Substitutions in a minibinder against a Sulfolobaceae RNA-binding protein

The binder covers a mostly helical surface on an RNA-binding protein from Sulfolobaceae. One stretch offers methionine and leucine side chains among serine and threonines, and a neighbouring patch mixes tyrosine and valine with charged residues. All structures and binding outcomes here are computed, not measured.

Target sequence: MKINQAIISVFIHETEDYNKIVNTIESFFSPLISNSKKNVTTAQGHYGNKIIILEYRFDRKSGEQFFKIILEKIETSELMLILTTIDSHIDGSKLYLRFDKQYLIAEHRLVLKEGDDVIKCIISFNTSLENIKEEIKKLVNSRIMHSKL

Starting binder, 72 residues: MIEDELRLILAIRKGMYSVRDAIFEEYEENNEDPEDEDEDEEIREELFEAWEELFEAIIIRLFRLVLEKDDQ

Predicted starting complex, target first:
């Protein structure tokens, strides 16, 4: 699947363990994460609290591998949720996925979540939405064929 | 996709994750001392894994029903 770039973005509050969150993300996407451009910036929230914005940017080749890792590690049930709701995750040629930050930290588990306290993934495709849907559908069908339930 | 059926599945999924969180919190409190791995710990791990398999299977089944209906 052709990808122009991918971006991981997460907000880290000053009360959180910065190193634990960074290590979790980098371990989950190892060894590919070393091919990304890492940016760390600090912003000030509405009440003066500090927020660290951690961003990893993947170029064309590493972006394709990044999406593969997501598809390989995500549970079939969550992948089916993406497929059934995919139109709400697409804006133009970009796929937006939001994963529960706490589930990734605690369990190395990708769980889709609405709202905040998420790890946001933005994947910019150089192909049609129908090709994305079809690849996801093929993967789901393959996984279901190996299930007796 | 039938919006009402999807909404029901999402509510079920949300409820099941709440149950899963409670079970996982109970399991993690008992595992904070890794030196206490005994036969009861192995049984608890097997029970949690069995529940995880059932959890996944239920959600997959619900989505299959919707996806098969949508394909017709």

The binder meets this surface with two helices. On the first, binder R13 and R20 form salt bridges with target E78 and E107, respectively, and binder Y17 lies against target Y103 and V111. On the second, binder E56 hydrogen-bonds to target T76 and S77, while binder I60, F63 and L67 follow the target helix from T76 to T84.

Each mutant is made from, and compared with, the parent sequence, meaning the best design so far. Substituted positions always belong to the binder.

Mutant 1. Changing E to L at position 56 and R to M at position 61 is expected to weaken the complex greatly. No reliable binding arrangement emerges. Leucine cannot make the hydrogen bonds that binder E56 forms with target T76 and S77, whereas binder R61 only grazes target L149. Position 56 is therefore the likelier cause, although paired substitutions cannot be judged separately.

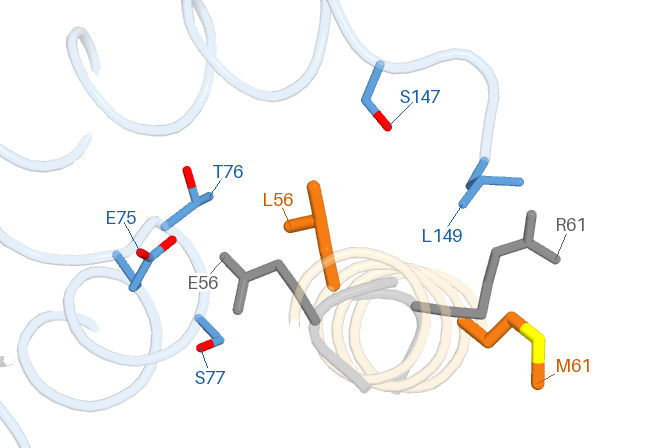
E to L at 56 and R to M at 61, overlaid on the parent's pose near target E75, T76, S77 and L149, with old side chains gray, new ones orange and target residues blue. These views use one predicted model apiece and draw its polar contacts as dashes; the discussion ignores those that don't recur across predictions.

Mutant 2. With F to T at position 55 and I to L at position 60, predicted binding is sharply reduced. In the parent, binder I60 rests on target T76, S77 and M80, and binder F55 hardly reaches target R109. The mutant's placement is uncertain. Altered branching at 60 may spoil the fit, or threonine may destabilize the helix.

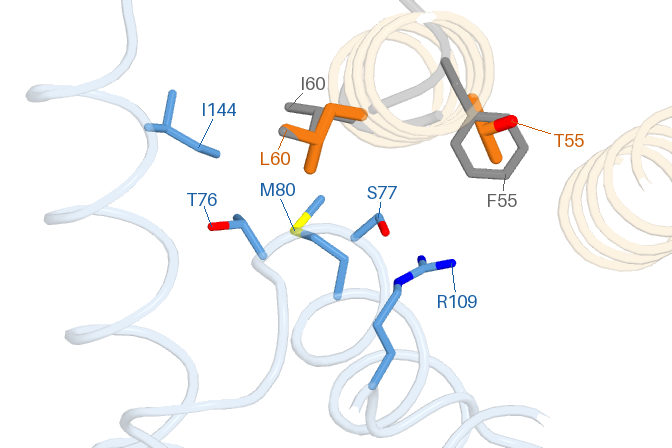
F to T at 55 and I to L at 60, with target T76, S77, M80 and R109.

Mutant 3. Y to F at position 17 with F to K at position 24 gives a computed gain in affinity. Binder F17 gives up a hydrogen bond to target E78 but keeps its ring against target Y103 and V111. Binder K24 preserves contact with target E107 and adds a salt bridge, plausibly suiting that acid better than phenylalanine does. Both substitutions enter the parent sequence.

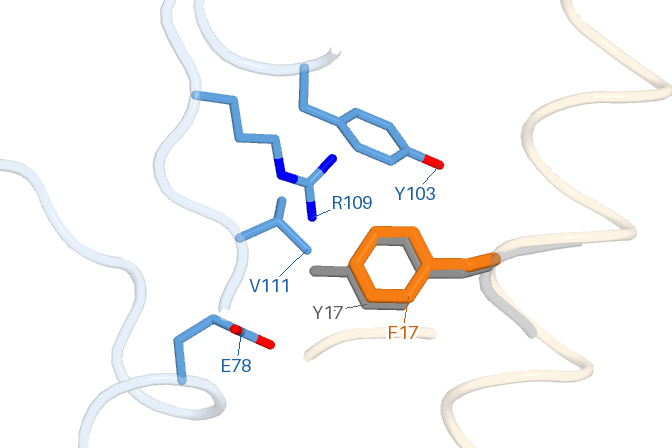
Y to F at 17, with target E78, Y103, R109 and V111.

Mutant 4. For D to Y at position 21 and E to K at position 56, we'd expect binding far weaker than the parent's. The complex cannot be modelled with confidence. Binder D21 normally hydrogen-bonds to target Y103, and lysine cannot accept hydrogen bonds as binder E56 can, so both helices may lose a polar attachment.

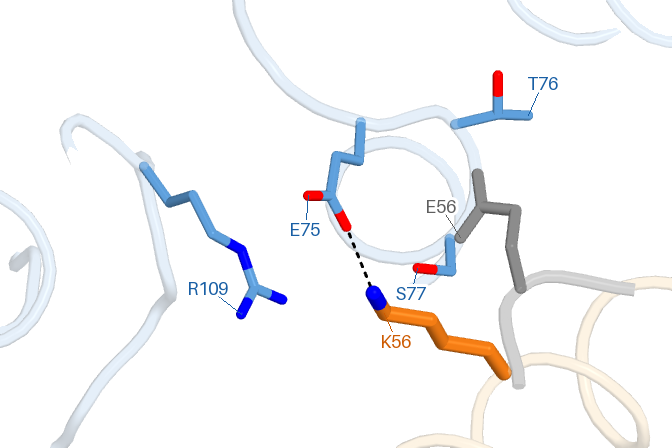
E to K at 56, with target E75, T76, S77 and R109.

Mutant 5. Introducing E to D at position 56 and F to A at position 63 is predicted to lower binding severely. No convincing pose remains. Aspartate keeps the charge but may fall short of target T76 and S77, while alanine removes the ring that covers target M80, L81 and T84.

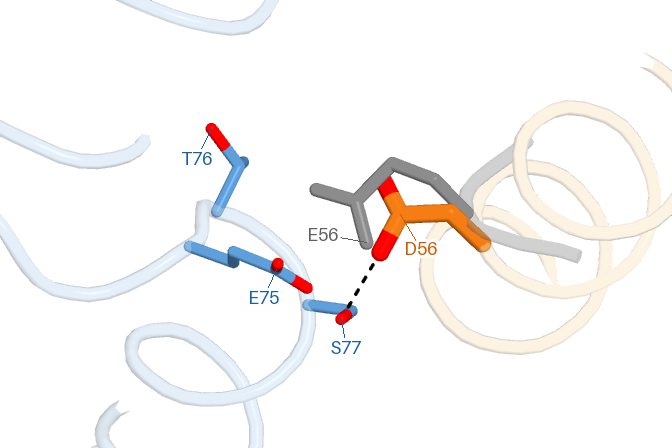
E to D at 56, with target E75, T76 and S77.

Mutant 6. With F to H at position 17 and E to D at position 28, the modelled interaction is undermined. Binder H17 still touches target V111 but trades packing against target Y103 for a hydrogen bond. Position 28 has no lasting contact in either form, which suggests that the patch prefers a larger, less polar ring at 17.

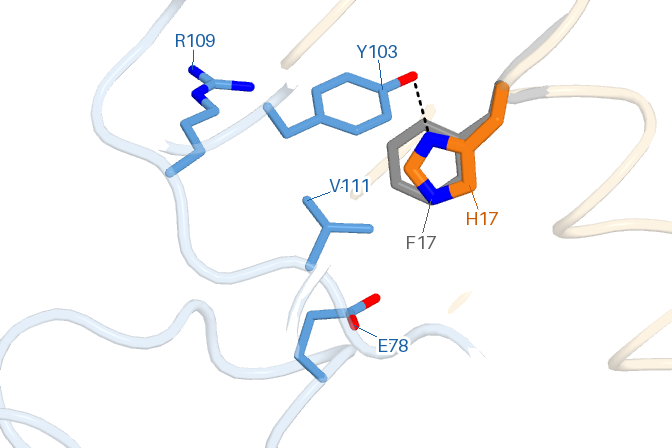
F to H at 17, with target E78, Y103, R109 and V111.

Mutant 7. Changing L to F at position 6 and D to P at position 71 is expected to weaken the complex. Binder F6 reaches target L81 as well as T85, while proline loses a marginal contact with target K137. The added packing brings no net benefit; the ring may fit awkwardly, or proline may disturb the end of the second helix.

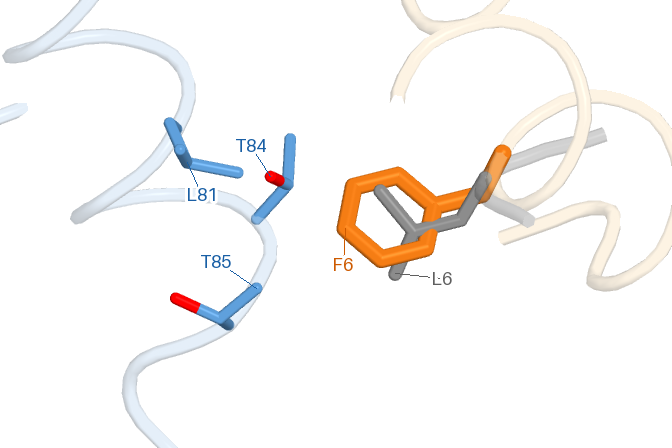
L to F at 6, with target L81, T84 and T85.

Mutant 8. With D to A at position 33 and E to L at position 35 applied, predicted binding is greatly reduced. Both sit in the binder's connecting loop without persistent target contacts, yet the mutant has no dependable pose. The contacts do not explain this result.

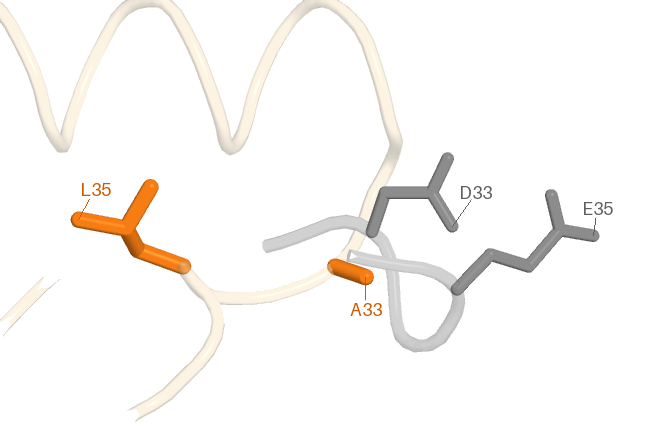
D to A at 33 and E to L at 35, overlaid on the parent's pose, with no target residue close enough to draw.

Mutant 9. D to E at position 21 with E to R at position 56 gives a computed loss in affinity. Binder E21 merely brushes target Y103, without the former hydrogen bond. Binder R56 loses the bonds to target T76 and S77 and brings its positive charge near target R109, where repulsion is likely.

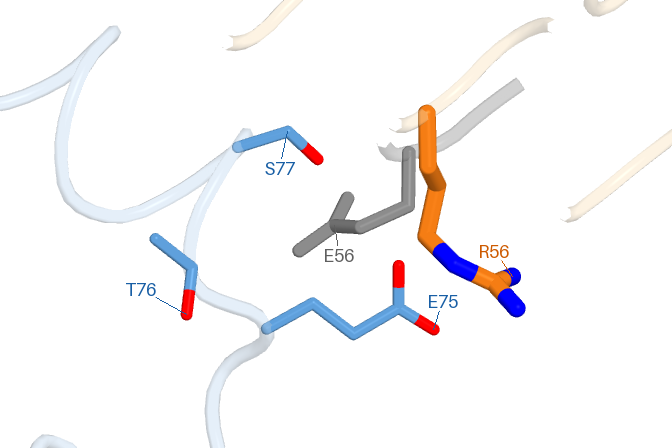
E to R at 56, with target E75, T76 and S77.

Mutant 10. For K to Y at position 24 and L to H at position 67, we'd expect much weaker binding than the parent's. The salt bridge from position 24 to target E107 becomes a hydrogen bond. Where binder L67 sits against target L83 and T84, histidine only skims target M80 and T84. Charge pairing and nonpolar packing probably both suffer.

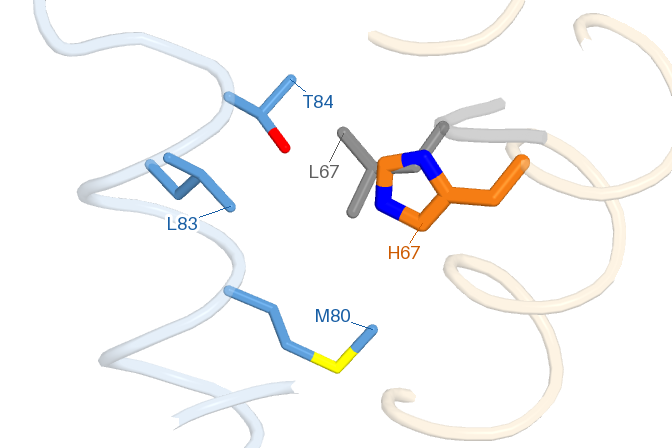
L to H at 67, with target M80, L83 and T84.

Mutant 11. Introducing F to T at position 17 and R to N at position 20 is predicted to lower binding steeply. The binder finds no well-defined position. Threonine is probably too small to replace the ring against target Y103 and V111, and neutral asparagine cannot keep the salt bridge to target E107.

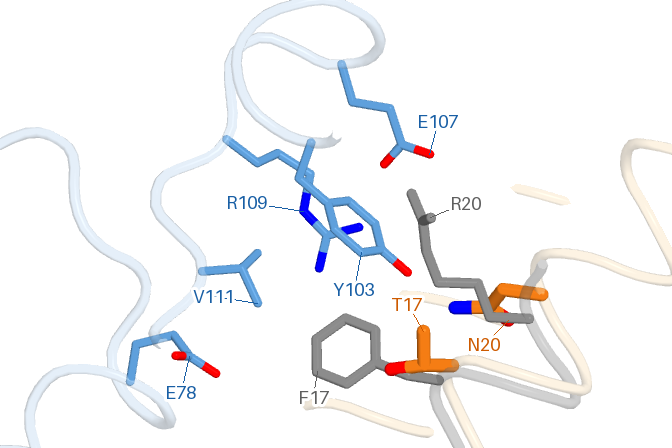
F to T at 17 and R to N at 20, with target Y103, E107, R109 and V111.

Mutant 12. With R to G at position 13 and D to T at position 21, the modelled interaction is badly undermined, leaving no trustworthy pose. In the parent, binder R13 pairs with target E78, leans on target L81 and hydrogen-bonds to the backbone of target L112. Glycine removes that whole side chain and tends to loosen helices, while threonine may disrupt the bond to target Y103.

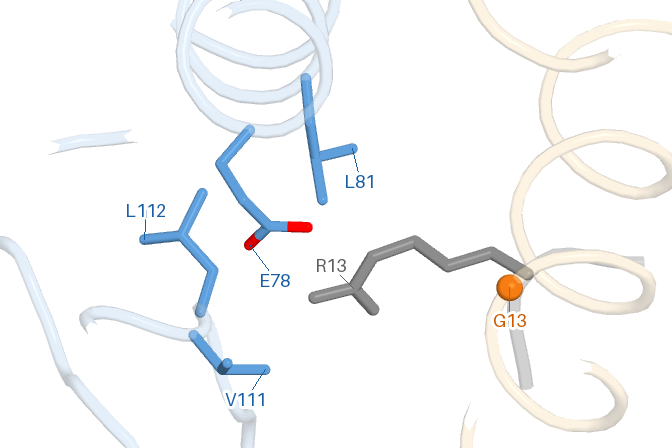
R to G at 13, overlaid on the parent's pose, with target E78, L81, V111 and L112.

Mutant 13. Changing I to L at position 59 and D to Q at position 70 is expected to strengthen the complex. Binder L59 keeps the contact with target S77. Unlike the shorter aspartate, binder Q70 lies against target T84 and hydrogen-bonds to its backbone. Binder V66 also gains contact with target T84, and binder L67 with target M80, suggesting that this helix end seats more closely. Both substitutions join the parent sequence.

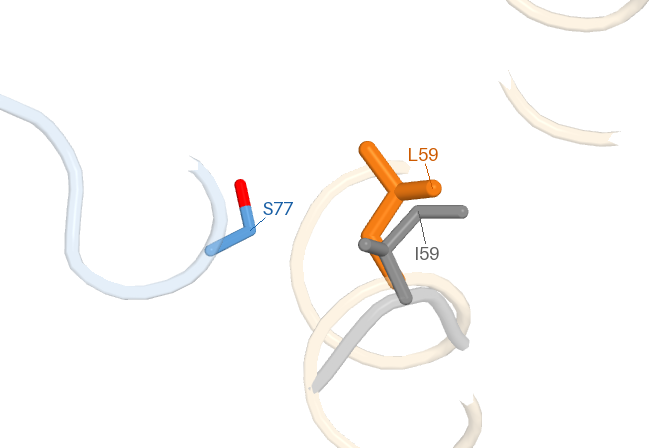
I to L at 59, with target S77.

Mutant 14. With I to N at position 60 and Q to I at position 70, predicted binding is reduced. Binder N60 keeps its neighbours and adds a hydrogen bond to the backbone of target S77, while binder I70 touches target T84 but loses the backbone bond. That loss, or the cost of burying an amide beside target M80, may outweigh the new bond.

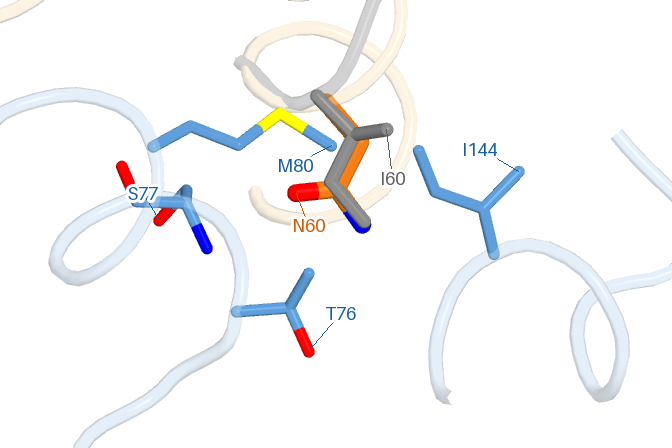
I to N at 60, with target T76, S77, M80 and I144.

Mutant 15. E to I at position 56 with A to T at position 57 gives a computed loss in affinity. Binder I56 makes only glancing contacts in place of the hydrogen bonds to target T76 and S77, and binder T57 meets target L149 less closely than alanine does. Removing a negative charge near target E75 apparently does not compensate.

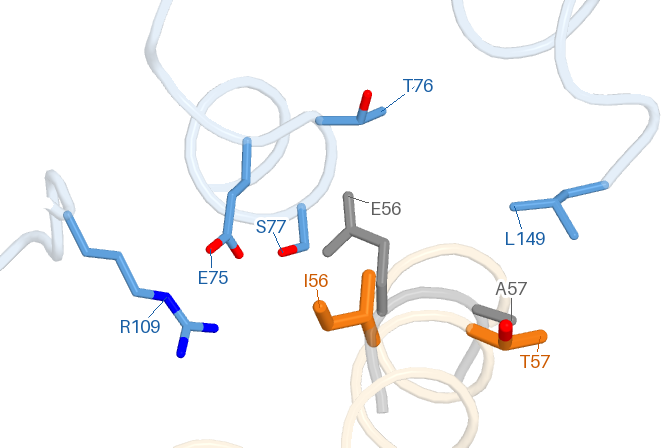
E to I at 56 and A to T at 57, with target E75, T76, S77 and L149.

Mutant 16. For L to I at position 10 and M to L at position 16, we'd expect stronger binding than the parent's. Position 10 still rests on target L81, and position 16 still has no stable target contact. The gains appear elsewhere: binder L6, F17 and I60 now reach target T84, R109 and I144, respectively, perhaps through a small shift of the helices. Both substitutions are carried forward.

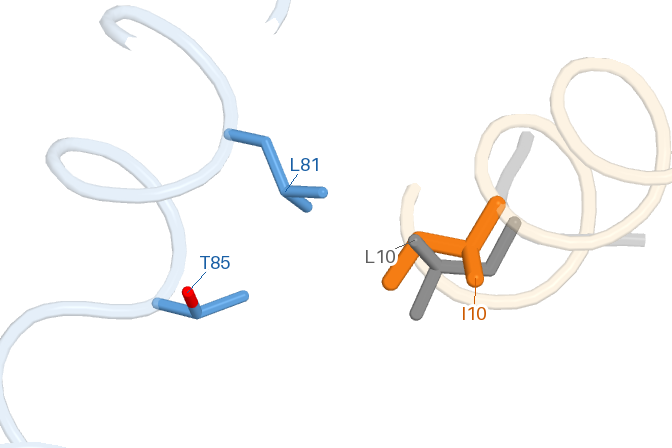
L to I at 10, with target L81 and T85.

Mutant 17. Introducing E to D at position 52 and I to V at position 60 is predicted to lower binding. Binder D52 retains the salt bridge with target R109, but the smaller binder V60 no longer reaches target I144 and L149. Binder F17 and D21 also lose packing against target R109 and Y103, so shortening these side chains may affect both helices.

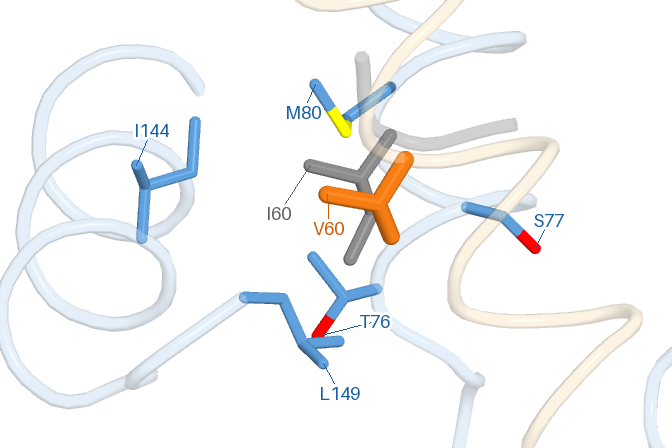
I to V at 60, with target T76, S77, M80, I144 and L149.

Mutant 18. With R to A at position 64 and L to I at position 67, the modelled interaction is essentially undisturbed. Binder I67 covers target M80, L83 and T84 as leucine does. Alanine gives up the arginine's contact with target I144, which seems dispensable. With no clear gain, the parent sequence stays.

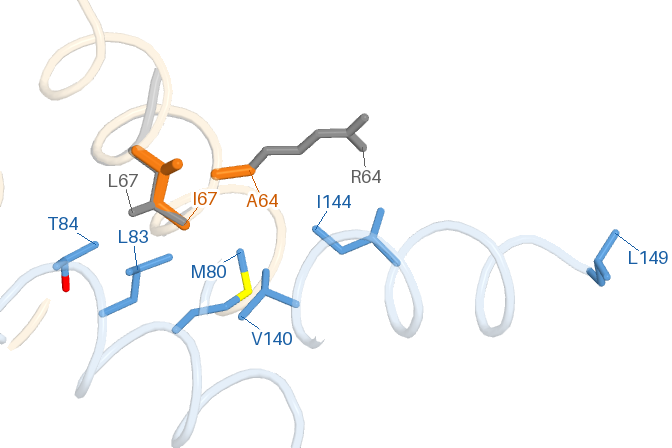
R to A at 64 and L to I at 67, with target M80, L83, T84 and I144.

Mutant 19. Changing F to Y at position 17 and R to A at position 64 is expected to leave the complex about as strong. Binder Y17 regains its hydrogen bond to target E78 but loses packing against target R109, and binder A64 again leaves target I144. Either ring thus seems acceptable at 17, hinting that mutant 3 owes more to its lysine. The parent sequence is kept.

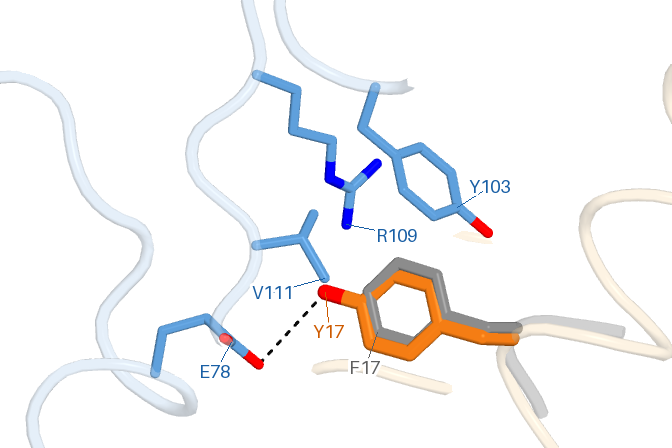
F to Y at 17, with target E78, Y103, R109 and V111.

The best design overall is mutant 16, predicted to bind far better than the starting binder. It carries L to I at position 10, M to L at 16, Y to F at 17, F to K at 24, I to L at 59 and D to Q at 70.

Final sequence: MIEDELRLIIAIRKGLFSVRDAIKEEYEENNEDPEDEDEDEEIREELFEAWEELFEAILIRLFRLVLEKQDQ

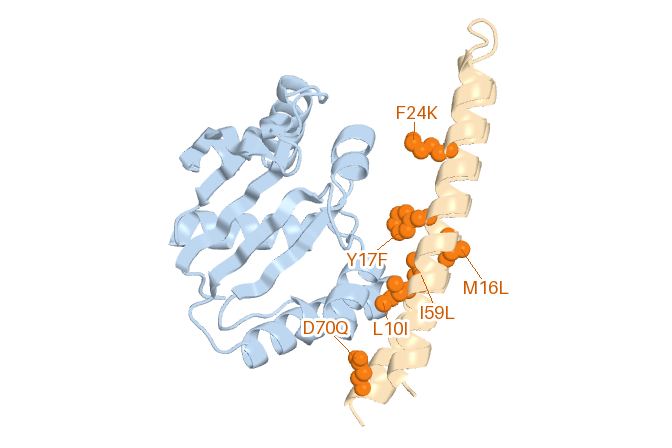
The final complex, with the target pale blue, the binder pale orange and side chains that differ from the start as orange spheres.

Because the substitutions come in pairs, what this target wants at any single position is an inference. On the binder's first helix, the predictions favor aliphatic side chains at 6 and 10 against target L81, T84 and T85, and arginine at 13 for target E78. They favor phenylalanine or tyrosine at 17 over target Y103 and V111, aspartate at 21 for target Y103, and positive residues at 20 and 24 facing target E107.

On the second helix, they favor an acid at 52 opposite target R109, and glutamate at 56 to hydrogen-bond with target T76 and S77 at the start of their helix. Leucine at 59, isoleucine at 60, phenylalanine at 63 and leucine or isoleucine at 67 supply the nonpolar face along that target helix, and glutamine at 70 reaches the backbone of target T84. Position 64 appears to tolerate alanine.

The predictions disfavor the mutants that replace binder E56 or I60, even conservatively, that shrink the side chains at 13, 17, 20 or 63, or that put histidine at 67. They also disfavor removing both loop acids at 33 and 35, although neither has a lasting contact with the target.